Substitutions in an antibody Fv against a Bradyrhizobium DNA-binding protein

The target is a DNA-binding protein from an unclassified Bradyrhizobium, possibly a single domain of it: MIDLIEGADGIAKFLFGEDTQRLRRQVYHLAESHDLPAFKIGNKLYARKARLAEWIEARENEAPSA

The starting Fv, numbered sequentially along each chain: VH: QVQLQESGPGLVKPSETLSLTCTVSGGSVGSGFHQWGWIRQPPGKGLEWIGSILGDVSTYYNPSLKSRVTISVDTSKNQFSLKMNSMTAADTAVYYCARLVITVGSYDPSVVSYIFNYWGQGTLVTVSS VL: QSALTQPPSVSGAPGQRVAISCTGSSANSEAILNVHWYQQLPRTAPKLLIYGSSKRPSGVPDRFSGSQSGTSASLVITGLQPEDEADYFCQSPGDSIVSFVFGTGTKVTVL

The predicted pose of the binder on its target:
Amino acid sequence: MIDLIEGADGIAKFLFGEDTQRLRRQVYHLAESHDLPAFKIGNKLYARKARLAEWIEARENEAPSA
Amino acid sequence: QVQLQESGPGLVKPSETLSLTCTVSGGSVGSGFHQWGWIRQPPGKGLEWIGSILGDVSTYYNPSLKSRVTISVDTSKNQFSLKMNSMTAADTAVYYCARLVITVGSYDPSVVSYIFNYWGQGTLVTVSS
Amino acid sequence: QSALTQPPSVSGAPGQRVAISCTGSSANSEAILNVHWYQQLPRTAPKLLIYGSSKRPSGVPDRFSGSQSGTSASLVITGLQPEDEADYFCQSPGDSIVSFVFGTGTKVTVL
């Protein structure tokens, strides 16, 4: 099981179940504005599944409800 | 604190279009960070997901309803809306709006899913002549 | 439509344990790996009770617990109290992580 997700398209599929140009742009926005843990190698965006899971868990609590 | 409130008519004539609006406070509908959804529940029956929208980026629909449902967002009013065409008596239900939040599973944290974490109070829509 | 199957009703006396099953119709895929549970008190909106198969939101008592094995999930209520009388729905992803399937619902009656 590979932990590394390659590309904004791969990250979009992981988070949203599909890859569209608008969703790829949204991935970049999340990295810029919501601390989505992604990094670049050359011109290509990558993310580790384990770090995305941590990021998701932190965001589960942003608006917790009883 | 995110709060959601449904608004719209409680009575719709057969064959006409239902229009409902959900007003959101404590969050932005247009961010694309959260999903916003519509769910319905016929009286005495279970819950059925109608569709959801990811900010102004993407829209997802229940395949069984897709042909007659449109969900949209108005970021200037911080609202999202449901239109459902060709209403029949079978569409009589309480309609809820909700915010969806991404989560990971206990058994495999690399597998994501979404939960309906905040719900509106619901609005009864009756389809009657 | 691929509803998740739940027993229509379960009952127990105060202090007892009840369990509610949630079973997928034919899934052995990753799409049914996470099951979430909602409590619906009479004439109110559903409320998130258990998510990610076993996590509890803040404010949910630890007498509510969830588990999952294969394509089946379970919600357990221990120390049953009168205020637990409600409908309970499981929910999982459908064909994709952005489609959603609710269970048929279980009414819990406190005797």

All structures and binding effects described here were predicted by computation, not measured in a laboratory.

Round 1. Heavy-chain Leu54Phe replaced a CDR-H2 leucine that packed against target Phe16. Predicted affinity was lower. The ring kept that contact and also reached target Gln26, so the contacts alone did not explain the loss; a flat, rigid side chain may have fitted less comfortably.

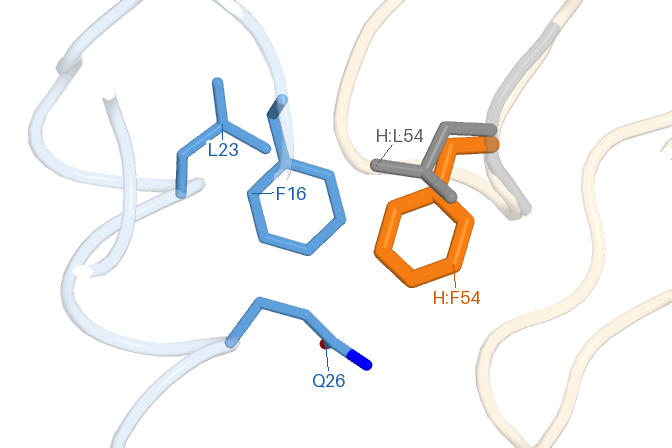
Heavy-chain Leu54Phe near target Phe16, Leu23 and Gln26, with the old side chain gray, the new one orange and target residues blue. In every panel, a dashed line is a polar contact in that particular model; the description keeps to bonds found in a majority of the models.

Round 2. Heavy-chain Leu54Ser put a small polar residue in place of the same leucine beside target Phe16. The result was a large predicted loss. Serine made no lasting contact, although light-chain Ile97 picked up target Leu15. Position 54 probably needed enough nonpolar surface to cover Phe16.

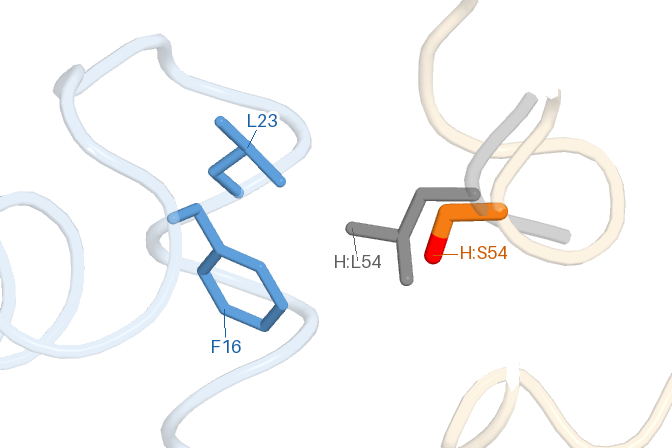
Heavy-chain Leu54Ser with target Phe16 and Leu23.

Round 3. Light-chain Lys55Asn exchanged a CDR-L2 lysine that formed salt bridges with target Glu57 and Glu60. This was predicted to weaken binding greatly. The variant could not be placed reliably on the target, leaving its contacts unknown. A short, neutral amide presumably could not replace a positive charge between two carboxylates.

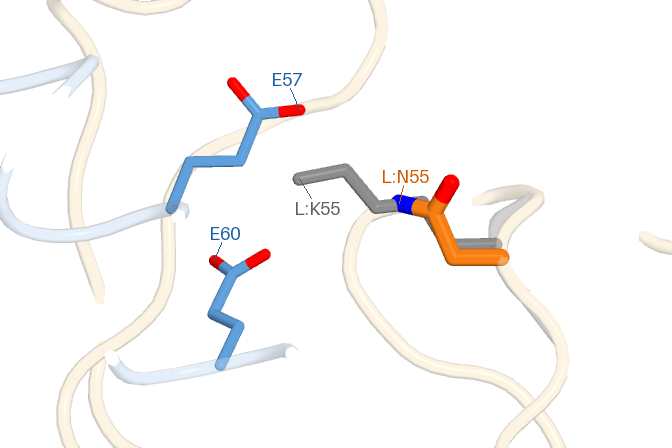
Heavy and light chains aside, this view shows light-chain Lys55Asn with target Glu57 and Glu60.

Round 4. Heavy-chain Tyr60Phe removed the hydroxyl from a CDR-H2 tyrosine that hydrogen-bonded to target Glu18 and lay against it. The substitution was expected to help and entered the baseline. The ring still rested on Glu18, and heavy-chain Ser58 gained contact with target Leu23. The hydrogen bond may have been worth little, since water competes well for exposed polar groups.

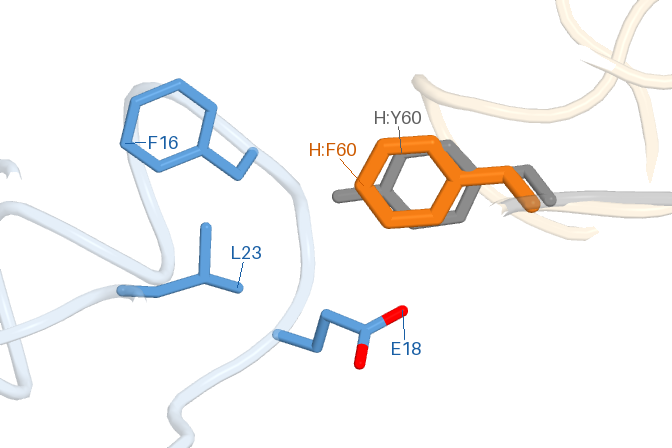
Heavy-chain Tyr60Phe beside target Phe16, Glu18 and Leu23.

Round 5. Heavy-chain Val57Glu altered a CDR-H2 valine that touched target Arg22, Leu23 and Gln26 and made a backbone hydrogen bond to Arg22. Predicted affinity was much lower. No dependable model of the complex emerged, but a carboxylate was plausibly a poor replacement for nonpolar packing against this helix.

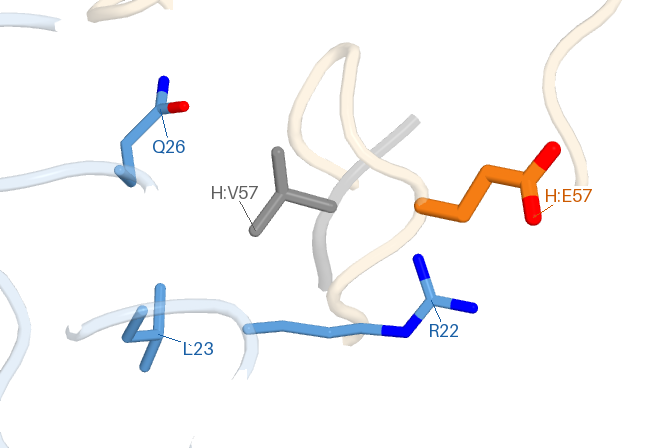
Heavy-chain Val57Glu with target Arg22, Leu23 and Gln26.

Round 6. Heavy-chain Ile102Phe enlarged a CDR-H3 residue nestled against target Leu15 and Ile56. It was expected to hurt. Phenylalanine touched the same two residues, so the contacts offered no explanation. Isoleucine's branched shape may simply have matched these aliphatic neighbors better.

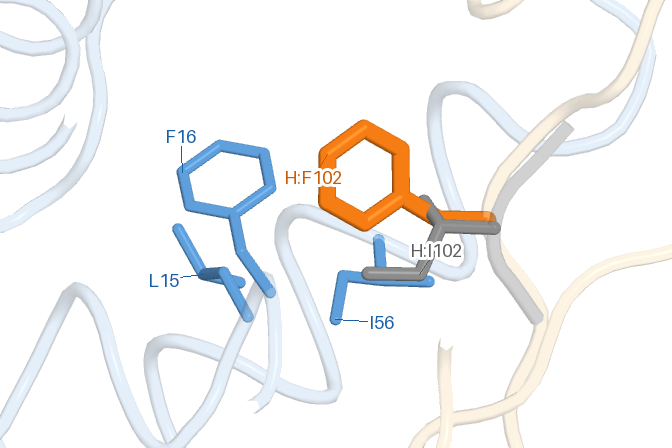
Heavy-chain Ile102Phe among target Leu15, Phe16 and Ile56.

Round 7. Heavy-chain Ser58Asn lengthened a CDR-H2 residue in contact with target Leu23. Predicted affinity was essentially unchanged, and serine stayed. Asparagine reached target Arg22 as well, heavy-chain Ser31 gained a backbone hydrogen bond to target His29, and heavy-chain Leu54 met target Gln26. However, heavy-chain Asp56 and Val57 lost their backbone bonds to Arg22, and Val57 left Leu23. These shifts may have cancelled out.

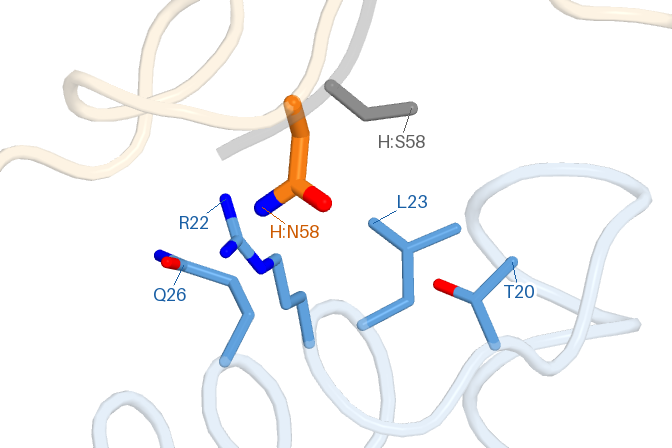
Heavy-chain Ser58Asn near target Thr20, Arg22, Leu23 and Gln26.

Round 8. Heavy-chain Ser58Arg placed a long, positive side chain where serine touched target Leu23. A large predicted loss followed. Arginine formed a salt bridge with target Glu18 but gave up Leu23, while heavy-chain Phe60 lost Glu18 and heavy-chain Val57 lost target Gln26. The ion pair apparently did not repay the disturbed packing.

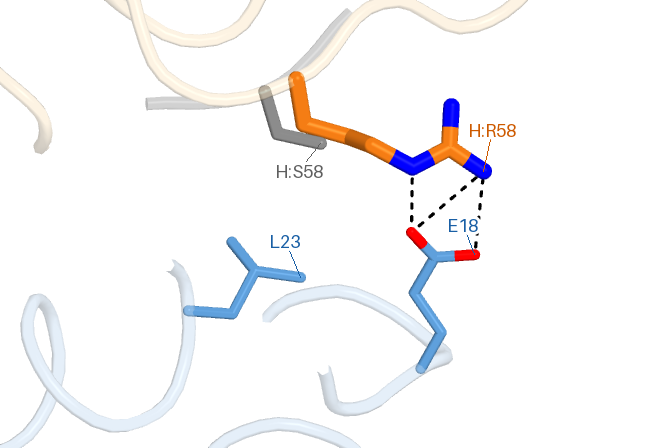
Heavy-chain Ser58Arg with target Glu18 and Leu23.

Round 9. Light-chain Ile97Thr changed a CDR-L3 residue lying on target Phe16 and Gly17. It was expected neither to help nor to hurt, and isoleucine was retained. Threonine only grazed the target from Lys13 to Gly17, suggesting that close packing at this position contributed little.

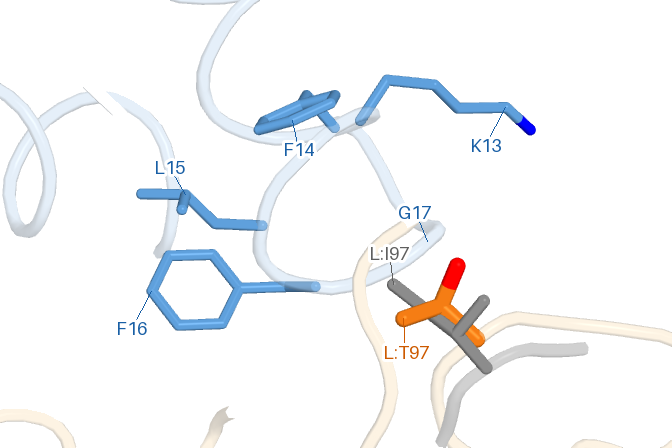
Light-chain Ile97Thr along target Lys13, Phe14, Leu15, Phe16 and Gly17.

Round 10. Heavy-chain His34Tyr replaced a CDR-H1 histidine that just brushed target Glu62. This was predicted to strengthen binding, and it joined Tyr60Phe in the baseline. Tyrosine's contact with Glu62 was equally faint, but heavy-chain Ser31 gained a backbone hydrogen bond to target His29. The benefit may have been indirect, through the way CDR-H1 sat.

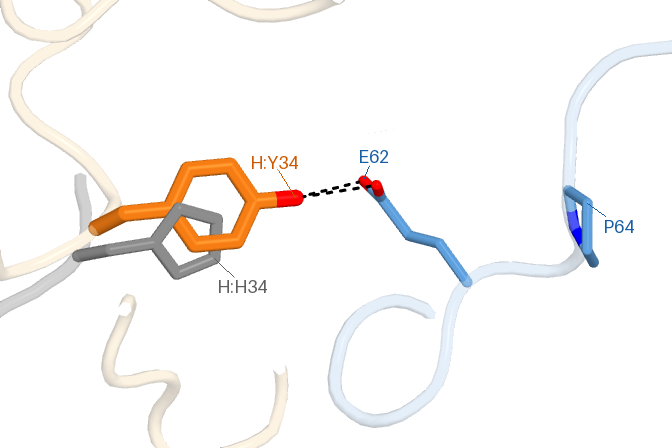
Heavy-chain His34Tyr near target Glu62 and Pro64.

Round 11. Heavy-chain Thr103Ser trimmed a methyl group from a CDR-H3 residue that packed on target Glu60 and hydrogen-bonded to it. There was no clear predicted gain or loss, so threonine remained. Serine kept only the packing, and heavy-chain Phe33 lost target His34. Possibly in compensation, light-chain Tyr51 hydrogen-bonded to Glu60 and light-chain Lys55 regained its salt bridge with target Glu57.

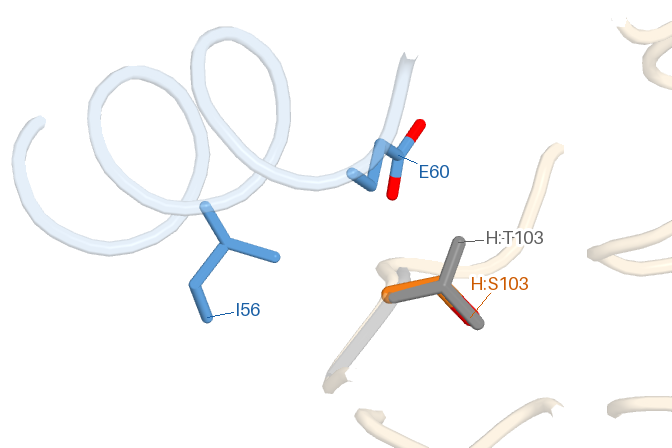
Heavy-chain Thr103Ser with target Ile56 and Glu60.

Round 12. Heavy-chain Thr103Asn swapped the same threonine, hydrogen-bonded to target Glu60, for an amide. Predicted affinity fell sharply. As with serine, the packing survived without the bond, and light-chain Lys55 paired with target Glu57. This time heavy-chain Ile102 also lost target Leu15. Because serine had been tolerated, the amide's size or shape was a likelier cause than the missing bond alone.

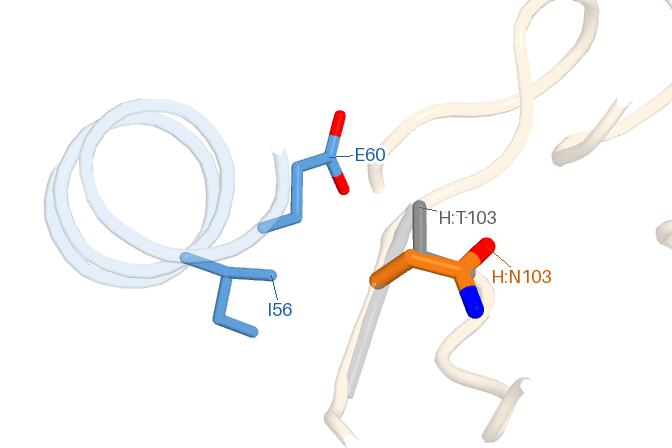
Heavy-chain Thr103Asn with target Ile56 and Glu60.

Round 13. Heavy-chain Val57Glu was tried on the baseline that now carried His34Tyr, where valine still touched target Arg22, Leu23 and Gln26. Once more it was expected to hurt badly. Glutamate kept the backbone bond to Arg22 and added a salt bridge with it, but valine's packing was gone. That packing seemed to matter more than matching the charge.

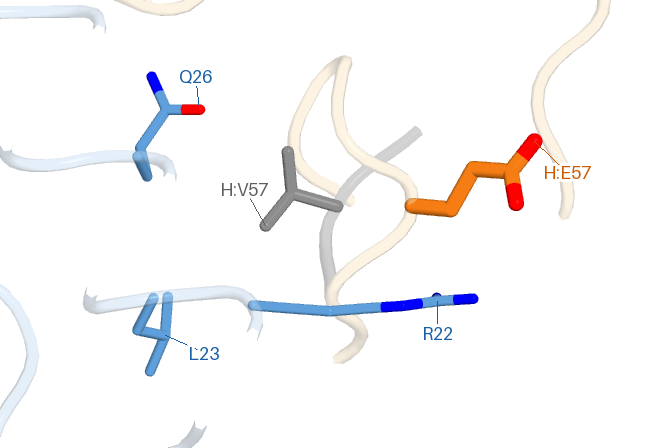
Heavy-chain Val57Glu beside target Arg22, Leu23 and Gln26.

Round 14. Heavy-chain Ser58Asn was also revisited, with serine still against target Leu23. It brought a predicted gain and was carried forward. Asparagine covered target Arg22 and Leu23, heavy-chain Leu54 reached target Gln26, and heavy-chain Val112 replaced Ile102 on target Leu15. Heavy-chain Asp56 lost its bond to Arg22 and Val57 lost Gln26. Unlike in round 7, Val57 held on to its Arg22 bond and to Leu23, which may explain the difference. The two baselines differed only by His34Tyr.

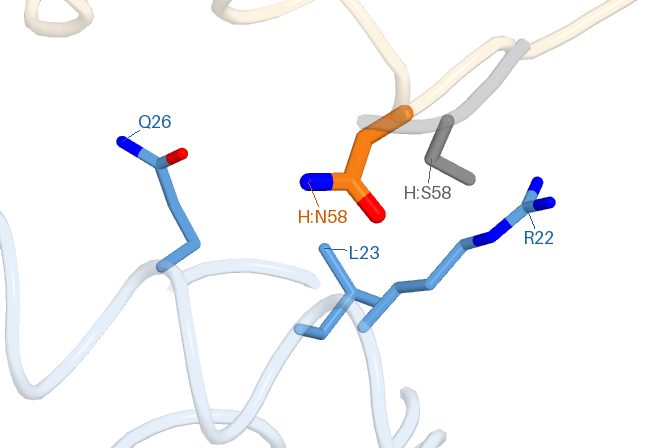
Heavy-chain Ser58Asn with target Arg22, Leu23 and Gln26.

Round 15. Heavy-chain Gly32Asp added a side chain to a CDR-H1 glycine whose backbone hydrogen-bonded to target Gln26. It was predicted to weaken binding. Aspartate preserved that bond and touched target His29, but heavy-chain Ser31 lost its backbone bond to His29. Glycine's flexibility may have let the loop make both bonds.

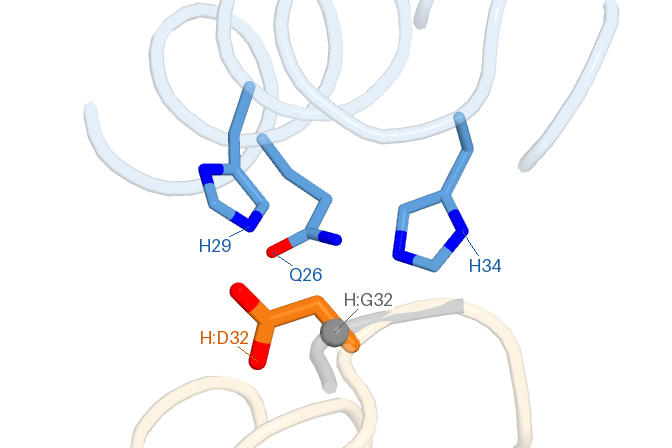
Heavy-chain Gly32Asp near target Gln26, His29 and His34.

The best design was the baseline from round 14, combining heavy-chain His34Tyr, Ser58Asn and Tyr60Phe. Its interface was modelled with confidence, and its predicted affinity was much higher than that of the starting Fv.

The final sequence: VH: QVQLQESGPGLVKPSETLSLTCTVSGGSVGSGFYQWGWIRQPPGKGLEWIGSILGDVNTFYNPSLKSRVTISVDTSKNQFSLKMNSMTAADTAVYYCARLVITVGSYDPSVVSYIFNYWGQGTLVTVSS VL: QSALTQPPSVSGAPGQRVAISCTGSSANSEAILNVHWYQQLPRTAPKLLIYGSSKRPSGVPDRFSGSQSGTSASLVITGLQPEDEADYFCQSPGDSIVSFVFGTGTKVTVL

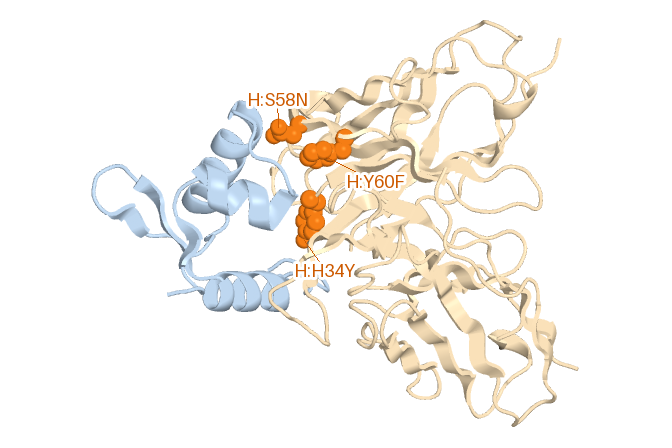
The final complex, with the target pale blue, the Fv pale orange and the side chains that differ from the start as orange spheres.

Against this target, the predictions favored aliphatic side chains on its nonpolar patches: heavy-chain Leu54 on target Phe16, heavy-chain Ile102 on target Ile56, and valine over glutamate at heavy-chain 57. The acidic patch around target Glu60 suited a positive light-chain Lys55 and a small hydroxyl-bearing residue at heavy-chain 103. Heavy-chain Phe33, Val104, Val112 and Tyr114 also carried the modelled interface, though none was varied.

Elsewhere in the heavy chain, the predictions preferred glycine at 32, tyrosine at 34, phenylalanine at 60 and, once Tyr34 was present, asparagine at 58. Light-chain 97 accepted isoleucine or threonine. They argued against phenylalanine at heavy-chain 54 or 102, serine at 54, asparagine at 103, and new salt bridges to target Glu18 or Arg22 made at the expense of packing.